# Mutating a nanobody against a phage Gp13-family protein

A glutamate on a surface helix, with isoleucine and methionine as near neighbours, is the most distinctive feature of this site. The target is a Gp13-family phage protein from the Vibrio harveyi group, and the binder is a nanobody.

Target sequence: MAVEFKAVDDSDLDLLLSDLRTADIAEINAMTTKSVRTAIKESLALSEWALCAYCDGDLLAVFGLSGQCILTGLASPWMIGTNSIYKHKKEFWKASVEVVEWMKSRCDHLENFVHTDHKSAIAWLMRLGFSFDNEIVDGRNGSKFMRFHLCAL

Starting nanobody: QVQLVESGGGLVQAGGSLRLSCAASGYSVSTYTNGWFRQAPGKEREGVAAMRSSDGKTLYADSVKGRFTISRDKGKNTVYLQMDSLKPEDTATYYCAALQGFHKLPGGYQWGQGTQVTVSS

This is the structural model for those sequences.
């Protein structure tokens, strides 16, 4: 079945937190000492918009766009996934392509950072057409993050 | 921790020039998008110039295009704003900013303390 999108409410956040992928938890902890719940709430509050992605009643991800600046044309996509992605990989891929195409139609430049150890996320971003450069940012405890970007031009 | 320190402000006559410097520490100036903002008394803070991190593209508010130039020196970890053909309406406190990456991190802008630019007629 196709992925359905809806606005994020408190019950969606609780469901997300109960089934986060281990790699997403590790990535959040590499960025901040705040609790995973607090980090996600702050991401939602900083976002111009955020949505849930559901497939067959399963929450796959919460995702959004933050940091938009009219002067720079820049926006920062983010995504936090659940273990249910592994049950719905084809549907998740199709939805990912659709969301990226939509974001490209509205933003000149998409940019963010991904944990260098999150190999599946890196592969997914590369397949979606994002480029990686050699800019590295240090996180906590020796962790490293790589910049990825996509110019819509 | 990201720290930004502006310098180079002052009093100048209309038509004159100033060069603002922003010394950055705690990150490389190529990592985050860097920008200059300004705020005049009684007005909202407005974006003036930016240099996008990933491609180095420079962007300017319409009011300063052709007069102001943003640049960076990676070796000195410093961002500059060259301000030419200054007008009294350019009078403001100028702030350097780093637009920190937003993937799951709180906050968006890291600000310097500001430097005053006053343009007399």

Residues are numbered sequentially along each chain. The glutamate is target E27, and the starting nanobody's K104, in CDR3, formed a salt bridge with it. Nearby, CDR3 also met target strands around W78 and N112. CDR1 and CDR2 covered a more polar patch with E111, E135, R147 and H149, and CDR2 reached the loop at L71 and T72. Poses and binding changes alike are computed: a model scored predicted interfaces, and nothing was measured.

## 1. Positions 105, 106 and 108

This mutant combined L to V at position 105, P to G at 106 and G to K at 108, all in CDR3. The predicted binding change was a plain increase, so all three mutations entered the baseline. L105 had packed on target M31; V105 touched M31 and A39. P106 had only grazed E42 and L46, whereas G106 made a backbone hydrogen bond to S43, perhaps because glycine is more flexible than proline. K108 lay against L46, where G108 had made no lasting contact.

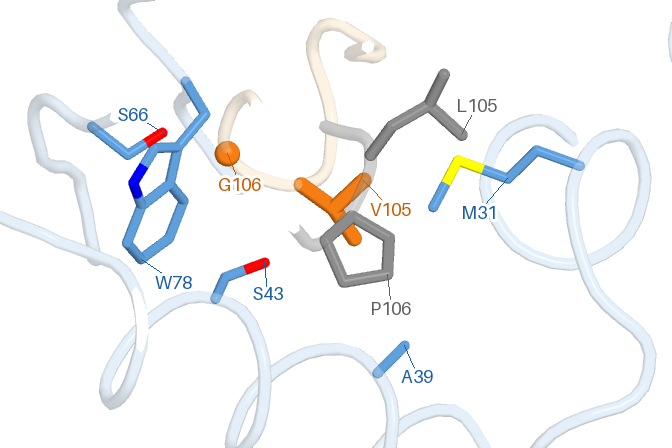
Close-up of L105V and P106G, with the old side chains in gray, the new ones in orange and target residues M31, A39, S43, S66 and W78 in blue. Here and below, any dashes link polar atoms that lie close in one sampled model; only those that persist from model to model count as bonds in the text.

## 2. Positions 105, 107 and 109

Here CDR3 took V to I at position 105, G to Y at 107 and Y to D at 109. The predicted direction for binding was sharply downward, and the baseline stood. In it, V105 touched M31 and A39, the backbone of G107 hydrogen-bonded to S66, and the Y109 side chain bonded to the backbone of G67. The mutant had no reliable pose to compare. One possible factor is D109, which put a charge where an aromatic ring had packed, but the three changes can't be separated.

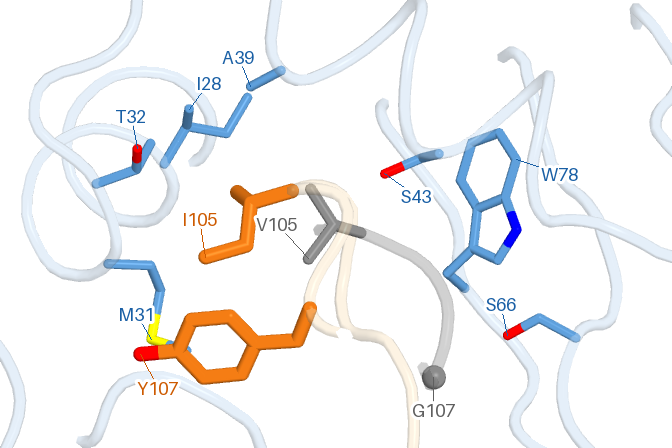
Close-up of V105I and G107Y, with target residues I28, M31, T32, A39, S43, S66 and W78.

## 3. Positions 31, 53 and 106

The next mutant carried T to S at position 31 (CDR1), S to T at 53 (CDR2) and G to I at 106 (CDR3). Computed against the baseline, it was strongly negative for binding and was dropped. T31 had packed on F113, E135 and V137 and hydrogen-bonded to E135, S53 had bonded to E111 and R147, and G106 had held S43 through its backbone. Serine lacks threonine's methyl group, which may have weakened the packing at 31. Without a trustworthy pose, blame couldn't be assigned.

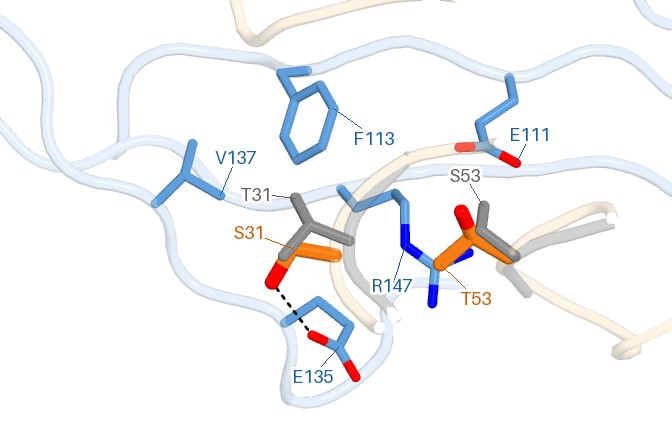
Close-up of T31S and S53T, with target residues E111, F113, E135, V137 and R147.

## 4. Positions 99, 104 and 107

This CDR3 mutant was built from the baseline with L to Y at position 99, K to F at 104 and G to L at 107. Toward the target it was predicted to be the weaker binder, by a plain margin, and the baseline was kept. L99 had rested on L74 and the backbone of G107 had bonded to S66. K104 now paired with D24, packed beside E27 and I28, and hydrogen-bonded to the backbone of M79. A bulky, uncharged ring was probably a poor replacement among those acids, though the modelled pose was too uncertain to show it.

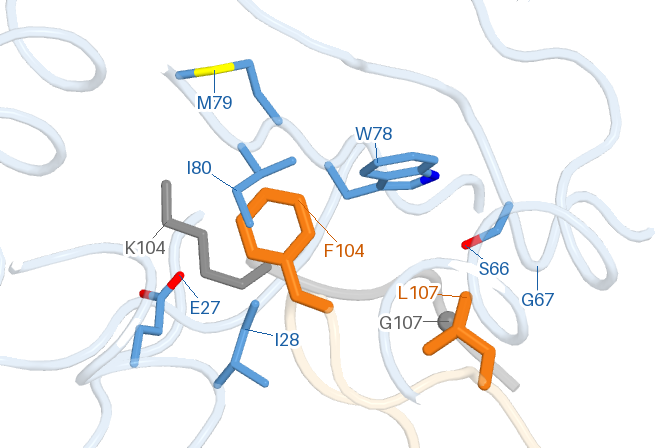
Close-up of K104F and G107L, with target residues E27, I28, S66, G67, W78, M79 and I80.

## 5. Positions 52, 54 and 102

With R to L at position 52 and S to T at 54 in CDR2, and F to P at 102 in CDR3, binding was predicted to be much poorer. The baseline stayed put. Its R52 side chain had hydrogen-bonded to the backbone of T72, S54 had bonded to H109, and F102 had packed on M31, V137 and F145 while its backbone bonded to N112. Leucine can't form the hydrogen bond arginine made, which may have contributed. No dependable pose emerged to weigh the three changes.

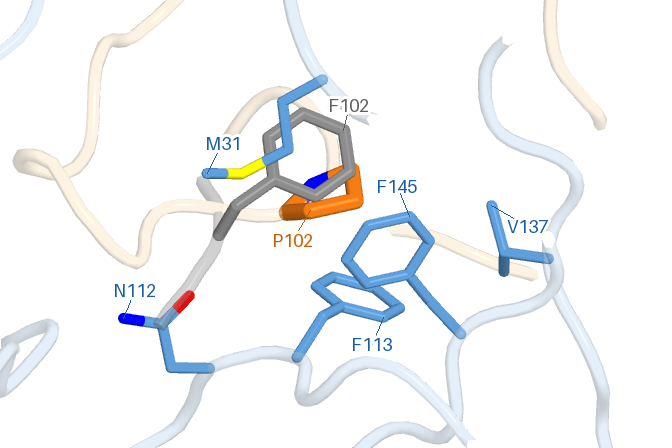
Close-up of F102P, with target residues M31, N112, F113, V137 and F145.

## 6. Positions 31, 33 and 59

This mutant had T to V at position 31 and T to L at 33 in CDR1, plus L to V at 59 in CDR2. The predicted binding change was a large decrease, and none of the mutations was kept. T31 had both packed on and hydrogen-bonded to E135, T33 had touched L74, and L59 had covered L71 and T72. Valine resembles threonine in shape but has no hydroxyl, so the bond to E135 was probably lost. The model gave no firm placement, and the shares of the other two are unknown.

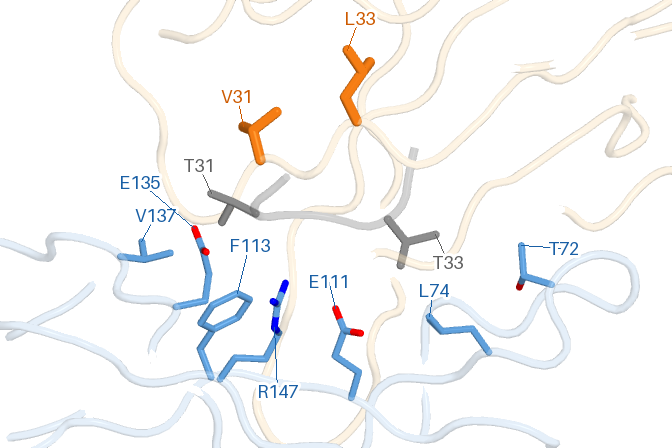
Close-up of T31V and T33L laid onto the earlier design's pose, with target residues T72, L74, E111, F113, E135, V137 and R147.

## 7. Positions 54, 102 and 104

The mutations were S to V at position 54 in CDR2, and F to G at 102 and K to A at 104 in CDR3. Predicted binding moved plainly upward, and all three joined the baseline. V54 gave up a hydrogen bond to H109 but packed on R147 and H149. G102 kept its backbone bond to N112 while losing the phenylalanine's packing. A104 lost the salt bridge with D24, yet its backbone now bonded to E27, as did H103. K104 had also sat near R21, a like charge, which may have made it easier to give up.

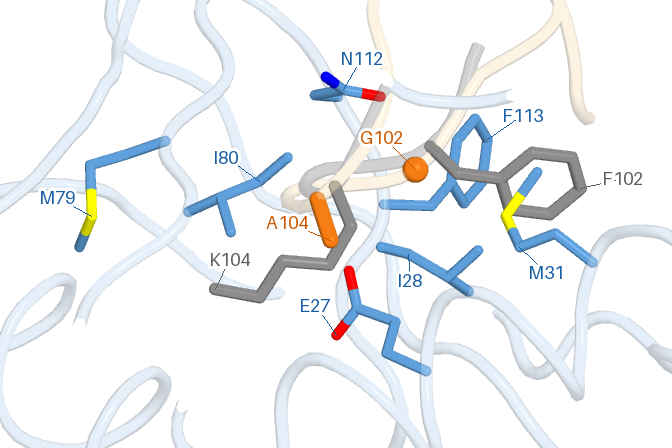
Close-up of K104A and F102G, with target residues E27, I28, M31, M79, I80, N112 and F113.

## 8. Positions 30 and 107

This mutant paired S to T at position 30 in CDR1 with G to I at 107 in CDR3. Computed against the baseline, it was strongly positive for binding, and both mutations were carried forward. T30 kept the backbone hydrogen bond to R147 that S30 had made. I107 likewise kept its backbone bond to S66 and added packing on S66 and S76, plausibly because it brought a hydrophobic side chain where glycine had none. Elsewhere, T33 gained a hydrogen bond to E111 and F37, in the framework, reached I70. The two mutations were not tested apart.

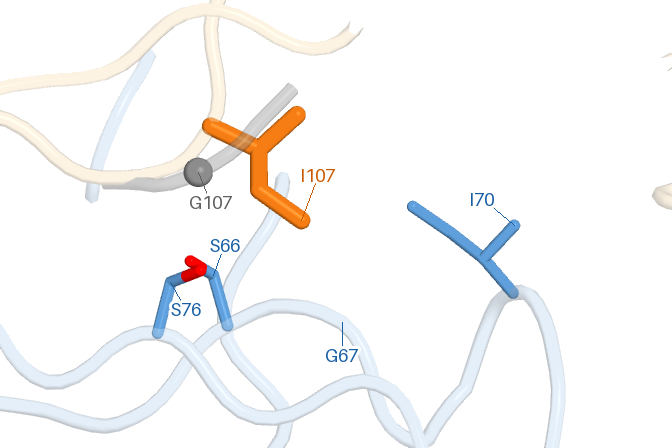
Close-up of G107I, with target residues S66, G67, I70 and S76.

## 9. Positions 54, 104 and 105

Built from the new baseline, this mutant had V to S at position 54, A to F at 104 and V to L at 105. It was predicted to be a far weaker binder, so the baseline was unchanged. V54 had packed among H109, E111, R147 and H149, A104 had lain on E27 and I28, and V105 had touched M31 with a backbone bond to N112. Phenylalanine is much larger than alanine and may not have fitted at 104. With no settled pose, that remains a guess.

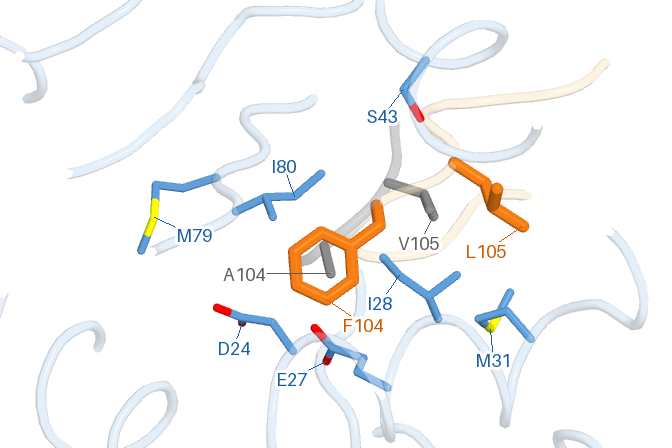
Close-up of A104F and V105L, with target residues D24, E27, I28, M31, S43, M79 and I80.

## 10. Positions 101, 103 and 104

With G to F at position 101, H to R at 103 and A to G at 104, all in CDR3, binding was predicted to be much poorer, and the mutant was set aside. G101 had skirted M31, N112 and F113. H103 had been an anchor, bonding to E27 and F113 through its backbone and to M79 through backbone and side chain, while packing on V114 and A121. A104 had sat on E27 and I28. A large ring at 101 may have crowded the site, but the pose was too unsure to separate the effects.

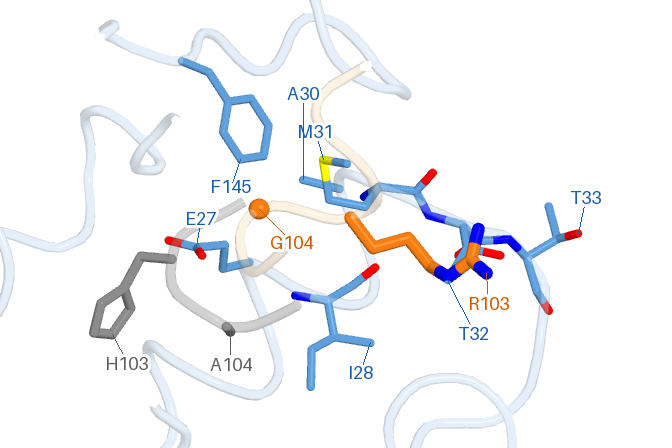
Close-up of H103R and A104G laid onto the earlier design's pose, with target residues E27, I28, A30, M31, T32, T33 and F145.

## 11. Positions 31 and 107

This mutant joined T to S at position 31 with I to L at 107. The predicted binding change was a large decrease, and the baseline held. S31 kept its hydrogen bonds to E135 and R147 but lost packing on V137. At 107, the backbone bond moved from S66 to Q68, and the side chain shifted from S66 toward N112 and F113. Leucine branches one carbon further out than isoleucine, which may explain the shift. T33 also lost its bond to E111.

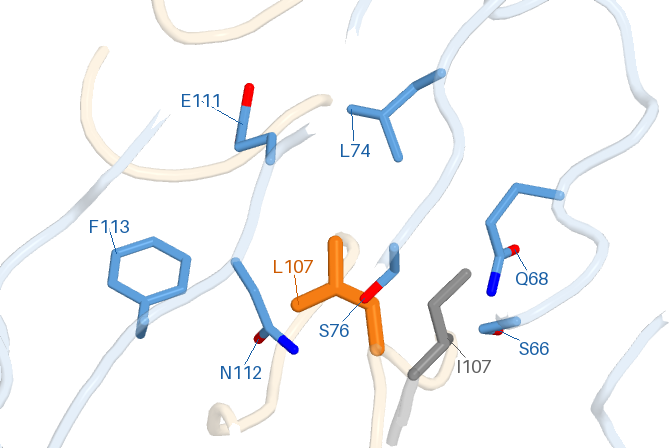
Close-up of I107L, with target residues S66, Q68, L74, S76, E111, N112 and F113.

## 12. Positions 53 and 101

The mutations were S to D at position 53 in CDR2 and G to W at 101 in CDR3. Predicted binding went steeply downward, and neither was retained. S53 had hydrogen-bonded to E111 and R147, while G101 had passed close to M31, N112 and F113 with little contact. Aspartate would have brought a negative charge toward E111, a likely penalty. The tryptophan may have mattered as much, and no credible pose was available to tell.

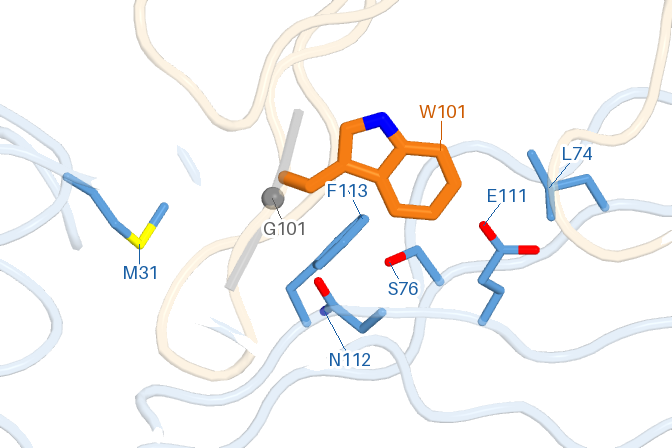
Close-up of G101W, with target residues M31, L74, S76, E111, N112 and F113.

## 13. Position 108

K to E at position 108 was the only mutation here. Computed against the baseline, it was strongly negative for binding, and K108 was kept. The lysine had made only light contact with M31 and T32, whereas E108 formed a salt bridge with target K34. T33 lost its hydrogen bond to E111 and A50 its packing on L74. The contacts don't fully explain so large a drop, least of all beside a new salt bridge.

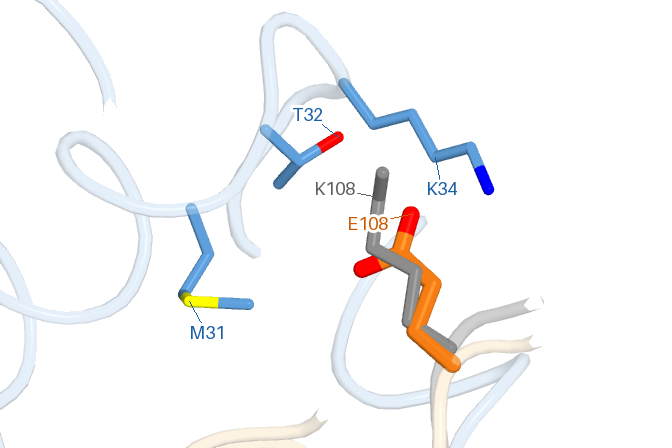
Close-up of K108E, with target residues M31, T32 and K34.

## 14. Position 102

This mutant was built from the baseline with G to D at position 102 alone. It was predicted to be by far the weaker binder, so G102 stayed. D102 kept the backbone hydrogen bond to N112 and packed on E27 and M31. That placed its negative charge close to E27, and repulsion is the likely reason for the loss. The T33 bond to E111 and the F37 contact with I70 also disappeared.

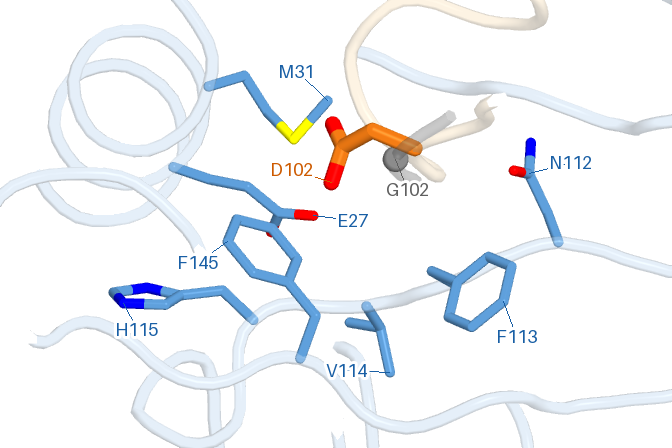
Close-up of G102D, with target residues E27, M31, N112, F113, V114, H115 and F145.

## 15. Positions 52 and 104

With R to K at position 52 and A to D at 104, binding was predicted to be much poorer, and the baseline was unaltered. R52 had formed a salt bridge with D108, hydrogen-bonded to the backbone of G73 and packed on H109. A104 had rested on E27 and I28. Aspartate at 104 would have added a negative charge beside E27, which probably hurt. The part played by lysine is unclear, since the model offered no convincing pose.

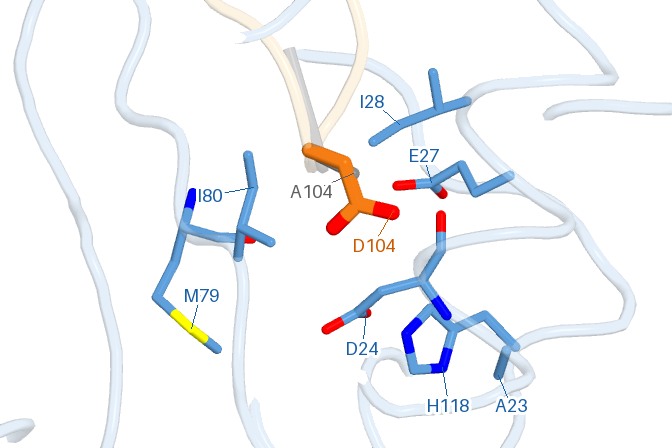
Close-up of A104D, with target residues A23, D24, E27, I28, M79, I80 and H118.

## 16. Positions 54, 59 and 107

This mutant combined V to N at position 54 and L to I at 59 in CDR2 with I to M at 107 in CDR3. The predicted binding change was a large decrease, and all three were discarded. N54 made only glancing contact where V54 had packed, perhaps because asparagine is polar. I59 moved from G73 and L74 to L71 and T72. M107 kept its backbone bond to S66 but leaned toward N112 and F113. The T33 bond to E111 was lost again, and no single mutation can be held responsible.

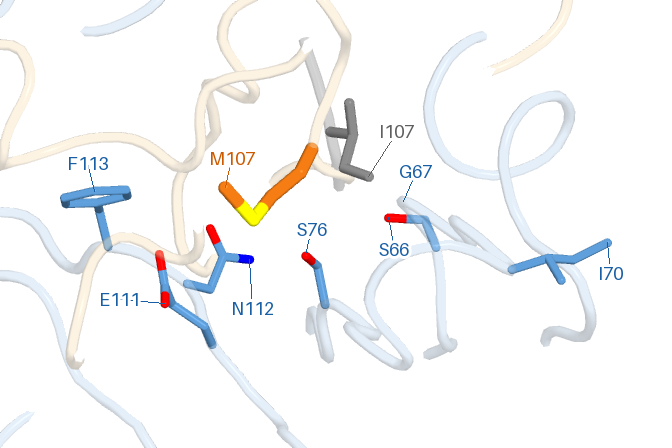
Close-up of I107M, with target residues S66, G67, I70, S76, E111, N112 and F113.

## 17. Position 109

Y to M at position 109 was tested alone. Predicted binding moved plainly upward, and M109 entered the baseline. Y109 had packed on L46 and I70, while M109 only brushed I70. In exchange, I107 gained packing on I70. Methionine is slimmer and more flexible than tyrosine, which may have let the isoleucine settle there.

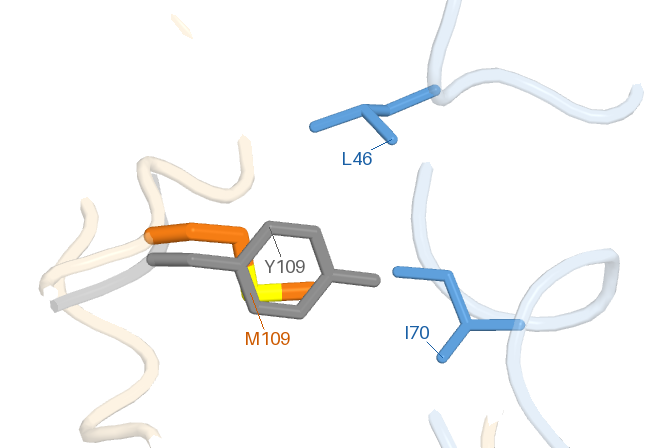
Close-up of Y109M, with target residues L46 and I70.

## The best design

The last mutant was the overall best, with predicted binding far better than the starting nanobody's.

Final nanobody: QVQLVESGGGLVQAGGSLRLSCAASGYSVTTYTNGWFRQAPGKEREGVAAMRSVDGKTLYADSVKGRFTISRDKGKNTVYLQMDSLKPEDTATYYCAALQGGHAVGIKMQWGQGTQVTVSS

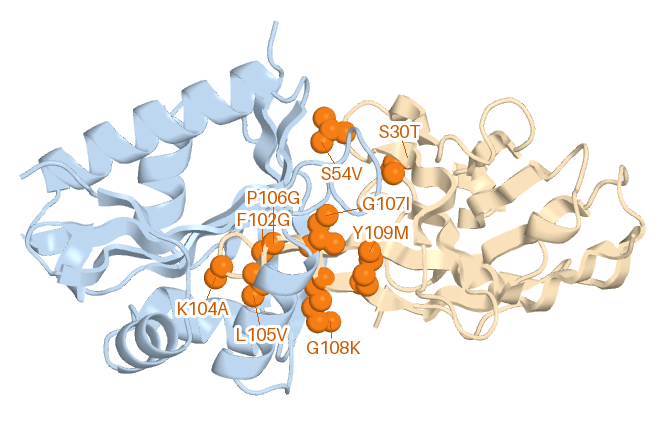
The whole final complex, with the target in pale blue, the binder in pale orange and the side chains that differ from the start as orange spheres.

## What this target wants from a binder

The predictions favor a compact CDR3 against the E27 helix and the neighbouring strands. The clearest lessons come from single mutations: glycine at 102 over aspartate, lysine at 108 over glutamate, and methionine at 109 over tyrosine. Near E27, added negative charge is best avoided. At 104, small alanine looks best, since phenylalanine, glycine and aspartate all appeared in weaker mutants, though always in company. H103 is worth keeping for its bonds to E27 and M79, and G101 should probably stay small.

At 107, isoleucine against S66, I70 and S76 was favored, while tyrosine, leucine and methionine came with losses in mixed mutants. Valine at 105 and glycine at 106 have similar, unisolated support.

In CDR1 and CDR2, the polar patch suits T31, which offers both a hydroxyl for E135 and a methyl for packing. It also suits S53, facing E111 and R147, and R52, paired with D108. V54 packs well beside H149. Replacements at these positions fell within weaker combinations, so each preference is likely rather than settled. Lastly, the T33 bond to E111 was missing from every weaker mutant with a readable pose after it first appeared, so it is a contact worth protecting.